The target is a SiaC family regulatory phosphoprotein domain-containing protein from Gammaproteobacteria.

Target sequence: MLNKTSAFLDETREQTIHISVQLNYFNSSSTKMLFSLFDRLNLAAEEGNTVVLDWHHDIDDETILEFGLELAEDFPAIEFHAHAIES

Starting minibinder sequence: PSDIKKAIIEFLRELLERNPKAKEIARLIIELIDNGVPIEVEVSESDGKLKLTIRFEIREGNDPELIQETIEEIIEAAQKAGINITIFIIIQ

Structure prediction before any mutation:
């Protein structure tokens, strides 16, 4: 009987959250916003949700890529994928 | 702008007919539109489960703290409603 409640909670928390981000330039307010957002999403992932982050960066912009890698390192429950874009 | 808002409201009406629990999501999306955030919304379905796709463009003049809080509320409401959500964030 009590296992019913646990299984119900797991079922209601098994949602997929896909976040795709493209930064066309880099500033501190945007990076602060993204850290706060993904800190909360990392908790959701630890609670059993699937959270996927698709990080888009210009192929020549190493600073934006490195920031995405920092998010992935700080928030390891999130499934991180980097996507290089040309143009 | 009022034509874009009207089109989004029609998509939200369709979402609400299929899942009335999505009412809070609709309110939050309208709030962002009223605050001048460019938004595109798409509703689709796979294997009987609704999928909501929202695209935000964040520009100079938008309030990033308001947008962050609203996105978090939208995600929480989608989890409560059993809706899969895809969010595109473009920062310009």
């Amino acid at each position: 009987m009590l296992n019913k409640t646990s299984a119900f909670l797991d079922e209601t928390r098994e949602q997929t959250i896909h976040i795709s981000v493209q930064l066309n330039y880099f500033n501190s307010s945007s990076t602060k916003m993204l850290f706060s957002l993904f800190d909360r999403l990392n908790l959701a992932a630890e609670e059993g949700n699937t959270v996927v982050l698709d990080w888009h960066h210009d192929i020549d912009d190493e600073t934006i890529l490195e920031f995405g890698l920092e998010l992935a390192e700080d928030f390891p429950a999130i499934e991180f994928h980097a996507h290089a874009i040309e143009s | 702008p009022s034509d874009i808002k009207k089109a989004i409201i029609e998509f939200l009406r369709e979402l609400l007919e299929r899942n009335p629990k999505a009412k809070e999501i609709a309110r939050l999306i309208i709030e962002l539109i009223d605050n001048g955030v460019p938004i595109e919304v798409e509703v689709s379905e796979s294997d009987g489960k609704l999928k909501l796709t929202i695209r935000f463009e964040i520009r100079e003049g938008n309030d990033p703290e308001l947008i962050q809080e609203t996105i978090e509320e939208i995600i929480e409401a989608a989890q409560k409603a059993g809706i899969n959500i895809t969010i595109f964030i473009i920062i310009q």

All structures and binding outcomes here are computed predictions, not measurements.

## Variant 1: positions 68, 72 and 92

Mutating binder glutamine 68 to leucine, glutamate 72 to methionine and glutamine 92 to methionine is neutral for predicted affinity. On the binder's third helix, Leu68 rests against target Met33 as glutamine does. Met72 trades a salt bridge with target Arg40 for packing across Leu37, Arg40 and Leu41, while binder Ile71 loses target Leu37, so gains and losses may cancel. Terminal residue 92 stays peripheral. The starting design remains the running best.

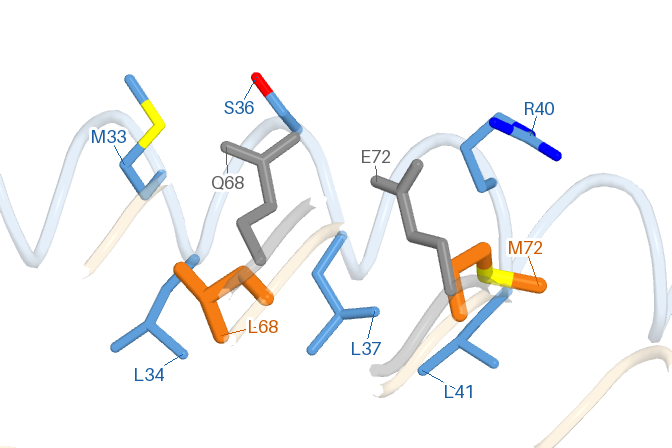
Glutamate 72 to methionine and glutamine 68 to leucine, old side chains gray and new ones orange, with target Met33, Leu37, Arg40 and Leu41 in blue. In every panel, a dashed line is a polar contact in that particular model; the text goes by what most predictions agree on, which may be fewer bonds.

## Variant 2: positions 68, 75 and 76

With binder glutamine 68 to serine, isoleucine 75 to methionine and glutamate 76 to tyrosine, predicted binding seems far weaker than for the running best. All three sit on the third helix, where Gln68 originally meets target Met33 and Ile75 meets target Ile17 and Leu41. The variant cannot be placed reliably on the target, so its contacts offer no explanation.

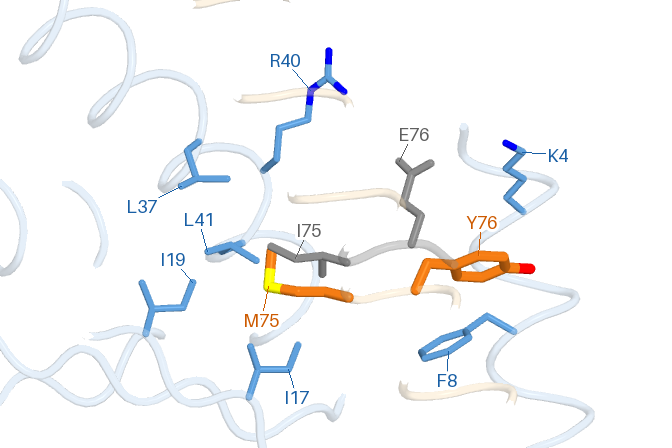
Isoleucine 75 to methionine and glutamate 76 to tyrosine, with target Ile17, Arg40 and Leu41.

## Variant 3: positions 82, 84 and 92

Binding is modelled for binder glycine 82 to leucine, asparagine 84 to tyrosine and glutamine 92 to histidine, which together neither help nor hurt. Loop positions 82 and 92 only graze the target, before and after. On the third strand, Tyr84 gives up asparagine's hydrogen bond to the backbone of target Thr16, and binder Ile85 loses its own bond there. This end of the strand apparently tolerates some loosening, perhaps offset by binder Pro64 reaching target Met33.

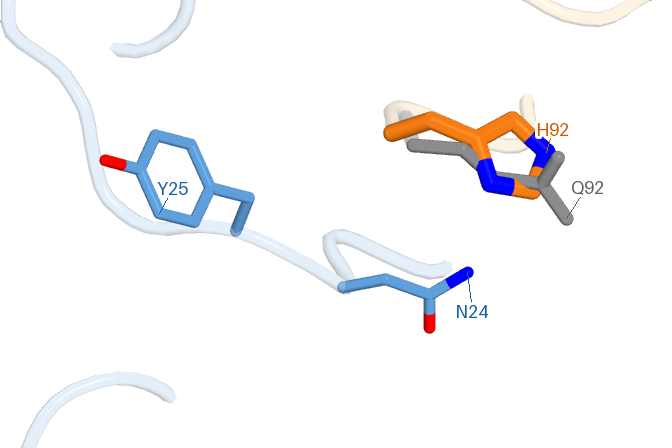
Glutamine 92 to histidine, with target Asn24 and Tyr25.

## Variant 4: positions 72, 88 and 92

Against the running best, a binder with glutamate 72 to alanine, phenylalanine 88 to valine and glutamine 92 to arginine likely ties on predicted binding. Ala72 still touches target Arg40 but cannot form the salt bridge, which again looks dispensable. Val88 keeps the contact with target Ser20, suggesting that an aromatic ring is unnecessary there, and Arg92 remains at the margin.

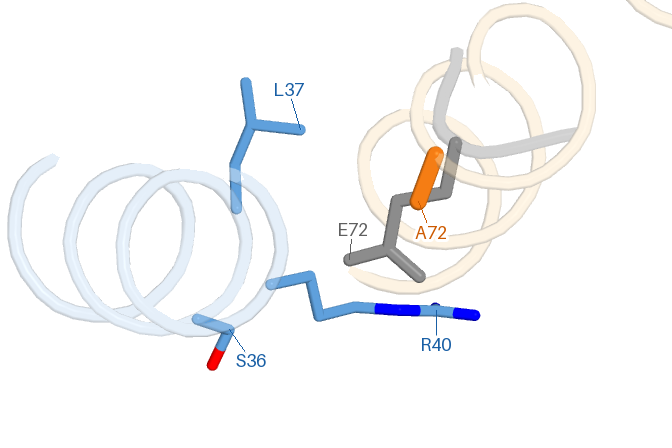
Glutamate 72 to alanine, with target Ser36, Leu37 and Arg40.

## Variant 5: positions 71, 86 and 91

Summed up briefly, the prediction for binder isoleucine 71 to tyrosine, threonine 86 to glutamine and isoleucine 91 to glutamine is much worse. The strand keeps its hold: Gln86 still lies against target His18, and Gln91 retains its backbone pairing while adding hydrogen bonds to target Tyr25 and Ser30. On the helix, however, Tyr71 nearly loses target Leu37, and neighbouring binder residues give up packing with target Met33 and Ile17 and the salt bridge to Arg40. The new hydrogen bonds may not repay disturbed helix packing or the cost of a polar group beside target Leu23.

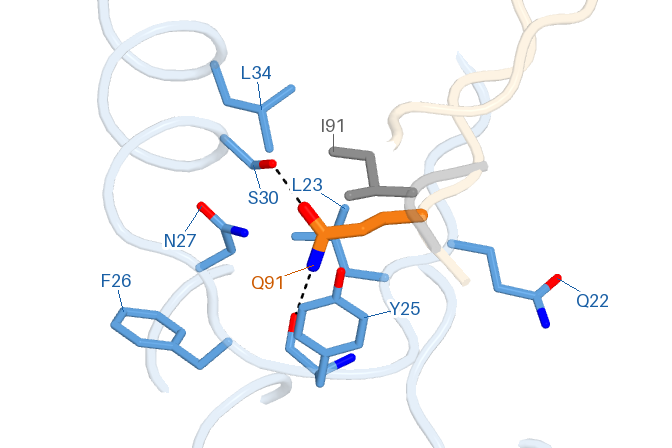
Isoleucine 91 to glutamine, with target Leu23, Tyr25 and Ser30.

## Variant 6: positions 58, 68 and 85

For binder isoleucine 58 to tyrosine, glutamine 68 to methionine and isoleucine 85 to glutamine, the computed call is no difference. Tyr58, on the second strand, reaches target Ser30 as well as Met33, and Met68 moves from target Met33 to Ser36 and Leu37. Gln85 loses the backbone pairing with target Thr16 and His18. The binder shifts, though, and its Asn84 and Thr86 pair with target Thr16 instead, which may compensate.

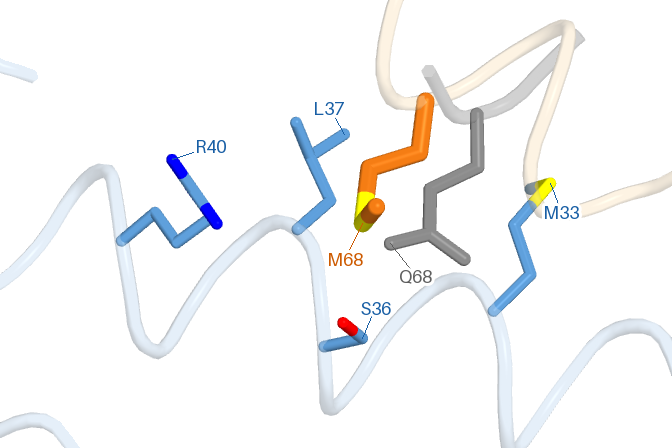
Glutamine 68 to methionine, with target Met33, Ser36 and Leu37.

## Variant 7: positions 68, 79 and 88

Mutating binder glutamine 68 to leucine, glutamine 79 to histidine and phenylalanine 88 to proline leaves predicted affinity about the same. Leu68 keeps target Met33. On the same helix, His79 replaces packing against target Gln15 and Ile17, and a hydrogen bond to Asn49, with a hydrogen bond to Gln15. Pro88 largely leaves target Ser20. Proline often disrupts strands, but may pass here because residue 88 supplies no backbone bond to the target.

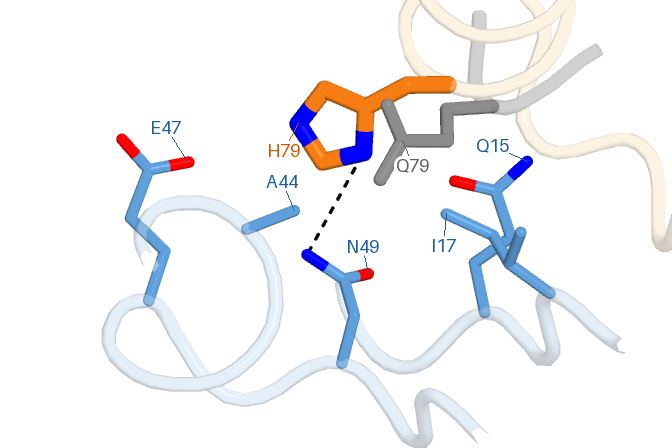
Glutamine 79 to histidine, with target Gln15, Ile17 and Asn49.

## Variant 8: positions 68, 83 and 85

With binder glutamine 68 to valine, isoleucine 83 to glutamine and isoleucine 85 to tyrosine, expected binding strength is far below that of the running best. No trustworthy arrangement of the complex emerges. Beforehand, loop residue Ile83 only brushes target Gln15, whereas Ile85 pairs with the target strand and leans on its Ile17. Tyrosine might be too bulky there, but its effect is not isolated.

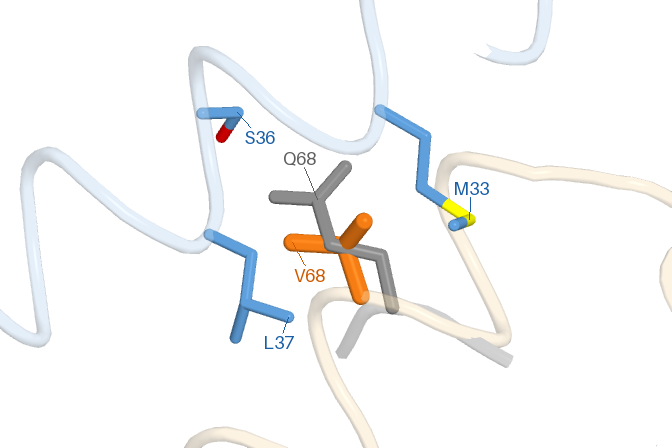
Glutamine 68 to valine, with target Met33, Ser36 and Leu37.

## Variant 9: positions 58, 91 and 92

Binding is modelled for binder isoleucine 58 to valine, isoleucine 91 to methionine and glutamine 92 to lysine, which together hurt it badly. The shorter Val58 loses target Met33, and Lys92 stays marginal. Met91 spreads from target Leu23 and Ser30 onto Tyr25, Met33 and Leu34, but loses its backbone hydrogen bonds to target Gln22 and Asn24. Wider side-chain contact appears a poor exchange for pairing at this end of the strand.

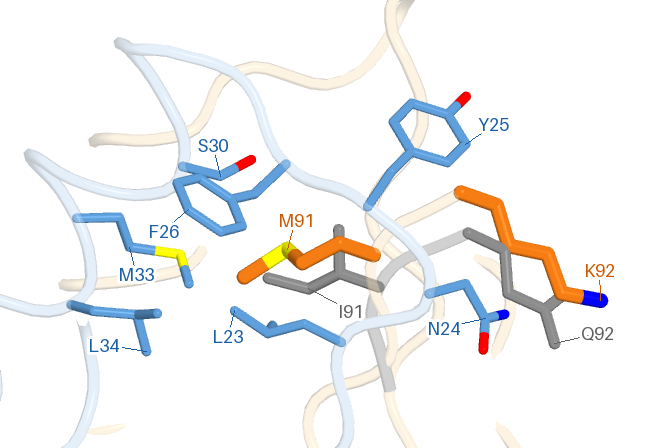
Isoleucine 91 to methionine and glutamine 92 to lysine, with target Leu23, Asn24, Tyr25, Met33 and Leu34.

## Variant 10: positions 75, 85 and 92

Against the running best, a binder with isoleucine 75 to methionine, isoleucine 85 to alanine and glutamine 92 to glutamate likely loses on predicted binding. Met75 adds contact with target Ile19, and Glu92 hydrogen-bonds to target Asn24. Ala85, however, loses both its packing against target Ile17 and its backbone pairing, and binder Asn84 loses its bond to target Thr16. Unlike in variant 6, no replacement pairing forms, which may explain the difference.

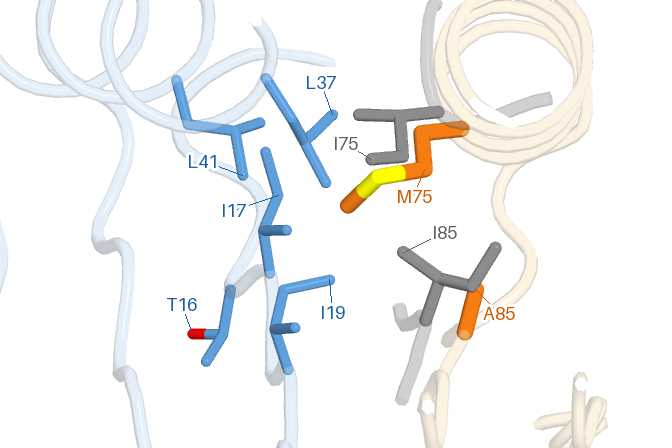
Isoleucine 75 to methionine and isoleucine 85 to alanine, with target Thr16, Ile17, Ile19 and Leu41.

## Variant 11: position 89

In a word, the prediction for binder isoleucine 89 to phenylalanine is worse. This strand residue keeps its backbone bonds to target Ser20 and Gln22 and its contact with Val21, and the ring also reaches target Leu34 and Leu37. No lost contact accounts for the result. The rigid ring may crowd the space between the target's strand and helix.

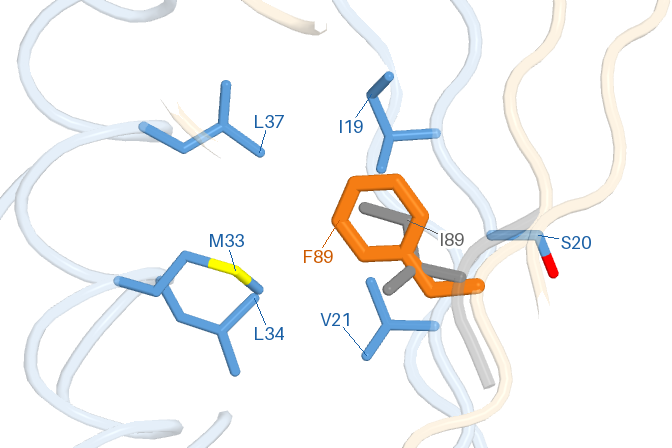
Isoleucine 89 to phenylalanine, with target Val21, Leu34 and Leu37.

## Variant 12: position 85

For binder isoleucine 85 to leucine, the computed call is better. Leu85 keeps the backbone bonds to target Thr16 and His18 and the packing against Ile17. The differences lie on the binder helix: Gln79 gains hydrogen bonds to target Arg40 and Glu47, while Glu72 loses its salt bridge, Ile71 loses target Leu37 and Ile75 loses target Ile17. Moving the side chain's branch point may let the helix settle differently. This variant becomes the running best.

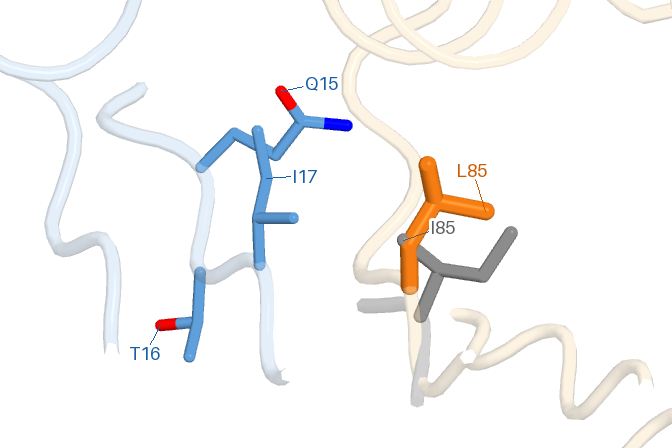
Isoleucine 85 to leucine, with target Gln15, Thr16 and Ile17.

## Variant 13: positions 68, 72 and 89

Mutating binder glutamine 68 to alanine, glutamate 72 to isoleucine and isoleucine 89 to leucine enhances predicted affinity. Ala68 keeps target Met33 but leaves Ser36, and Ile72 adds target Leu37 to its Arg40 contact. Leu89 preserves its backbone pairing while gaining target Val21 and Met33. Binder Ile71 also recovers target Leu37, and binder Pro64 meets target Ser29 and Met33. A closer nonpolar fit to the target helix is a plausible cause, though no single mutation can be credited. All three join Leu85 in the running best.

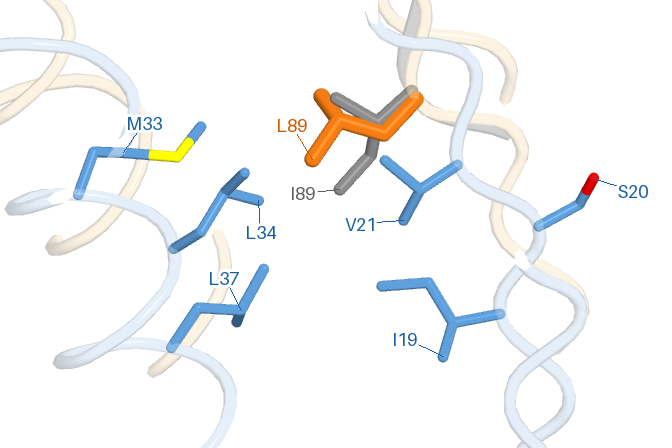
Isoleucine 89 to leucine, with target Ile19, Val21 and Met33.

## Variant 14: positions 71, 78 and 84

With binder isoleucine 71 to arginine, alanine 78 to phenylalanine and asparagine 84 to tyrosine, predicted binding seems much weaker than for the running best. The modelled placement is too uncertain to yield contacts. Since Tyr84 is tolerated in variant 3, suspicion falls on the helix, where a charge replaces the nonpolar partner of target Leu37 and a large ring replaces an alanine that hardly reaches target Gln15.

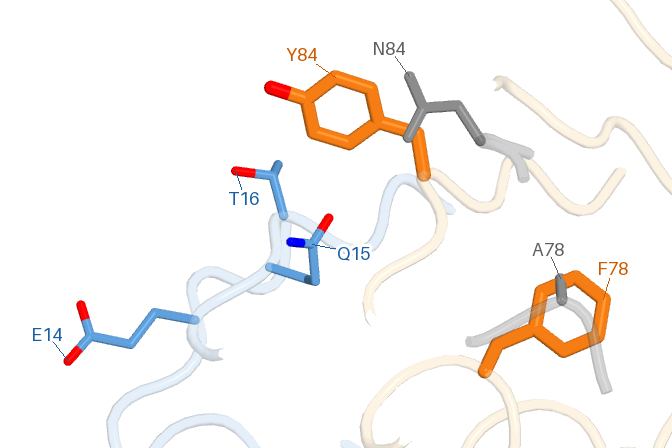
Asparagine 84 to tyrosine and alanine 78 to phenylalanine, with target Glu14, Gln15 and Thr16.

## Variant 15: position 87

Binding is modelled for binder isoleucine 87 to leucine, which neither helps nor hurts. In the middle of the third strand, either residue pairs with the backbone of target His18 and Ser20 and lies against Ile19. The site seems indifferent to where the side chain branches, and the running best is unchanged.

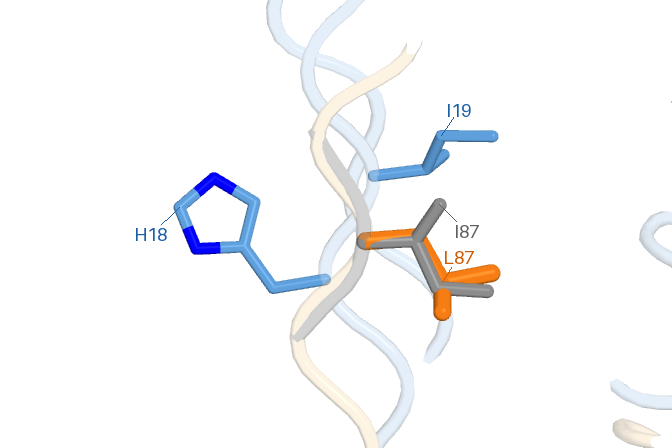
Isoleucine 87 to leucine, with target His18 and Ile19.

## Variant 16: positions 64, 78 and 87

Against the running best, a binder with proline 64 to lysine, alanine 78 to glycine and isoleucine 87 to leucine likely wins on predicted binding. Early in the third helix, Lys64 keeps proline's packing against target Ser29 and Met33 and adds hydrogen bonds to Ser29 and Ser30. Contacts at 78 and 87 are unchanged. Binder Leu89 moves from target Val21 and Met33 to Ile19, while binder Ile91 picks up target Met33. With Leu87 neutral alone, lysine's long chain and polar tip offer the likeliest explanation, although Gly78 may contribute. All three are carried forward.

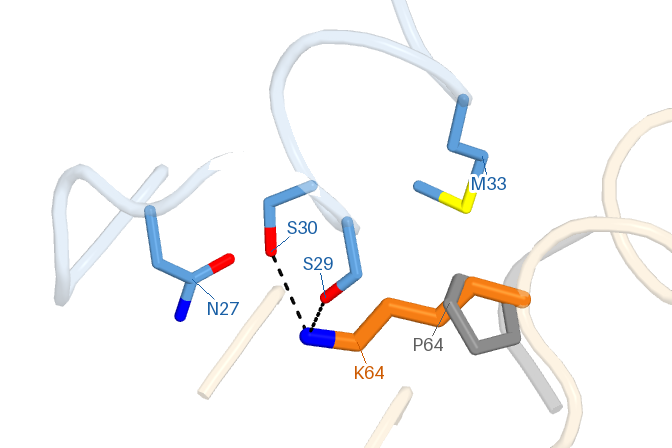
Proline 64 to lysine, with target Ser29, Ser30 and Met33.

## Variant 17: positions 71, 88 and 92

In a word, the prediction for binder isoleucine 71 to leucine, phenylalanine 88 to asparagine and glutamine 92 to asparagine is neutral. Leu71 preserves the nonpolar contact with target Leu37, and Asn92 keeps the hydrogen bond that Gln92 now makes to target Asn24. Asn88 mostly withdraws from target Ser20, at no evident cost.

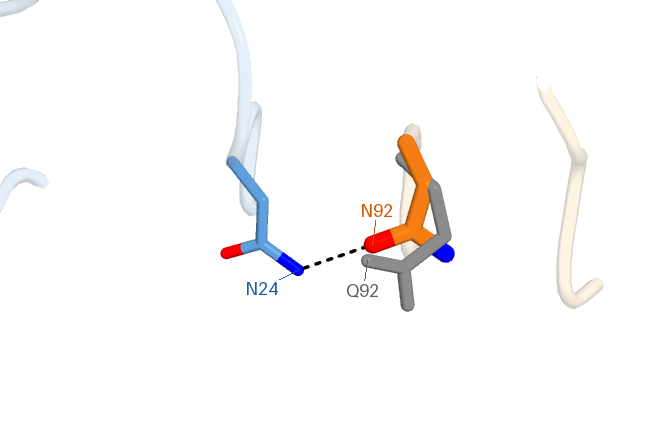
Glutamine 92 to asparagine, with target Asn24.

## Variant 18: positions 2, 70 and 88

For binder serine 2 to asparagine, threonine 70 to arginine and phenylalanine 88 to asparagine, the computed call is no difference. Neither loop position 2 nor helix position 70 engages the target consistently, before or after. Asn88 again only skims target Ser20, supporting the view that this side chain matters little.

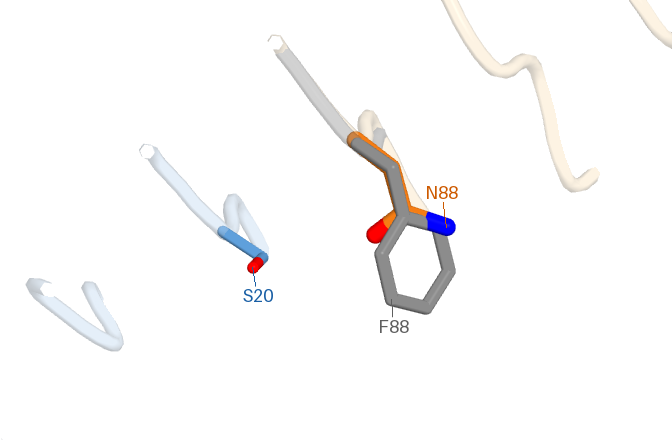
Phenylalanine 88 to asparagine, with target Ser20.

## Variant 19: positions 76, 85 and 91

Mutating binder glutamate 76 to aspartate, leucine 85 to methionine and isoleucine 91 to valine sharply reduces predicted affinity. In the running best, Glu76 forms a salt bridge with target Arg40, Leu85 and Ile91 hold opposite ends of the strand pairing, and Ile91 nestles against target Leu23, Met33 and Leu34. The variant gives no dependable complex, so the cause is unresolved, but these conservative changes may weaken several anchors at once.

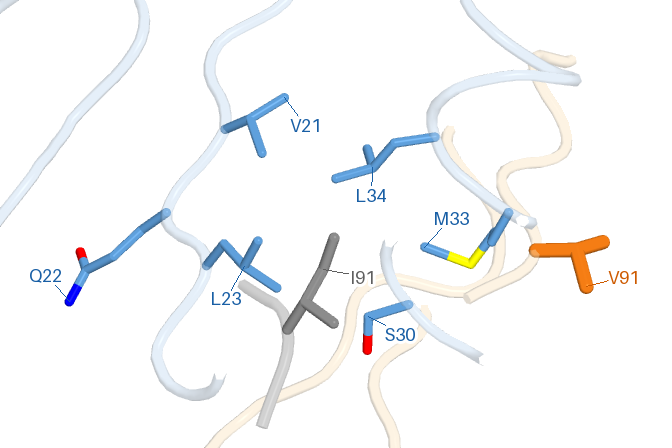
Isoleucine 91 to valine, laid onto the earlier design's pose, with target Leu23, Met33 and Leu34.

## The final design

The best design overall is variant 16, predicted to bind far better than the start. Its mutations leave the binder with Lys64, Ala68, Ile72, Gly78, Leu85, Leu87 and Leu89.

Final sequence: PSDIKKAIIEFLRELLERNPKAKEIARLIIELIDNGVPIEVEVSESDGKLKLTIRFEIREGNDKELIAETIIEIIEAGQKAGINLTLFLIIQ

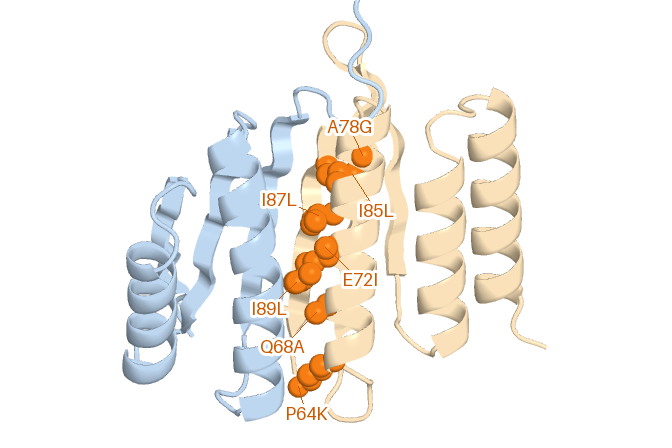
The whole final complex, with the target pale blue, the binder pale orange and side chains that differ from the start as orange spheres.

## What this target wants

The predictions favor a binder strand whose positions 85, 87, 89 and 91 pair with the target backbone from Thr16 to Asn24 and carry medium-sized, branched nonpolar side chains. Leucine at 85 is the only gain isolated by a single mutation. Leucine and isoleucine serve equally at 87, leucine at 89 belongs to an improved combination, and isoleucine is the safest choice at 91.

They also favor a binder helix that covers target Met33, Leu37 and Leu41, with alanine at 68, isoleucine or leucine at 71, and isoleucine at 72 and 75, supported by Ile58 on the second strand. Polar contacts border this patch: binder Lys64 to target Ser29 and Ser30, binder Glu76 to target Arg40, and binder Gln79 to target Arg40 and Glu47. Binder positions 88 and 92 accept varied side chains.

Within the binder, the predictions argue directly against phenylalanine at 89. Less certainly, because the mutations come in groups, they disfavor tyrosine or arginine at 71, methionine at 75, phenylalanine at 78, alanine, tyrosine or methionine at 85, and glutamine, methionine or valine at 91. Extra side-chain contacts are not favored when they come with a net loss of backbone pairing along the strand.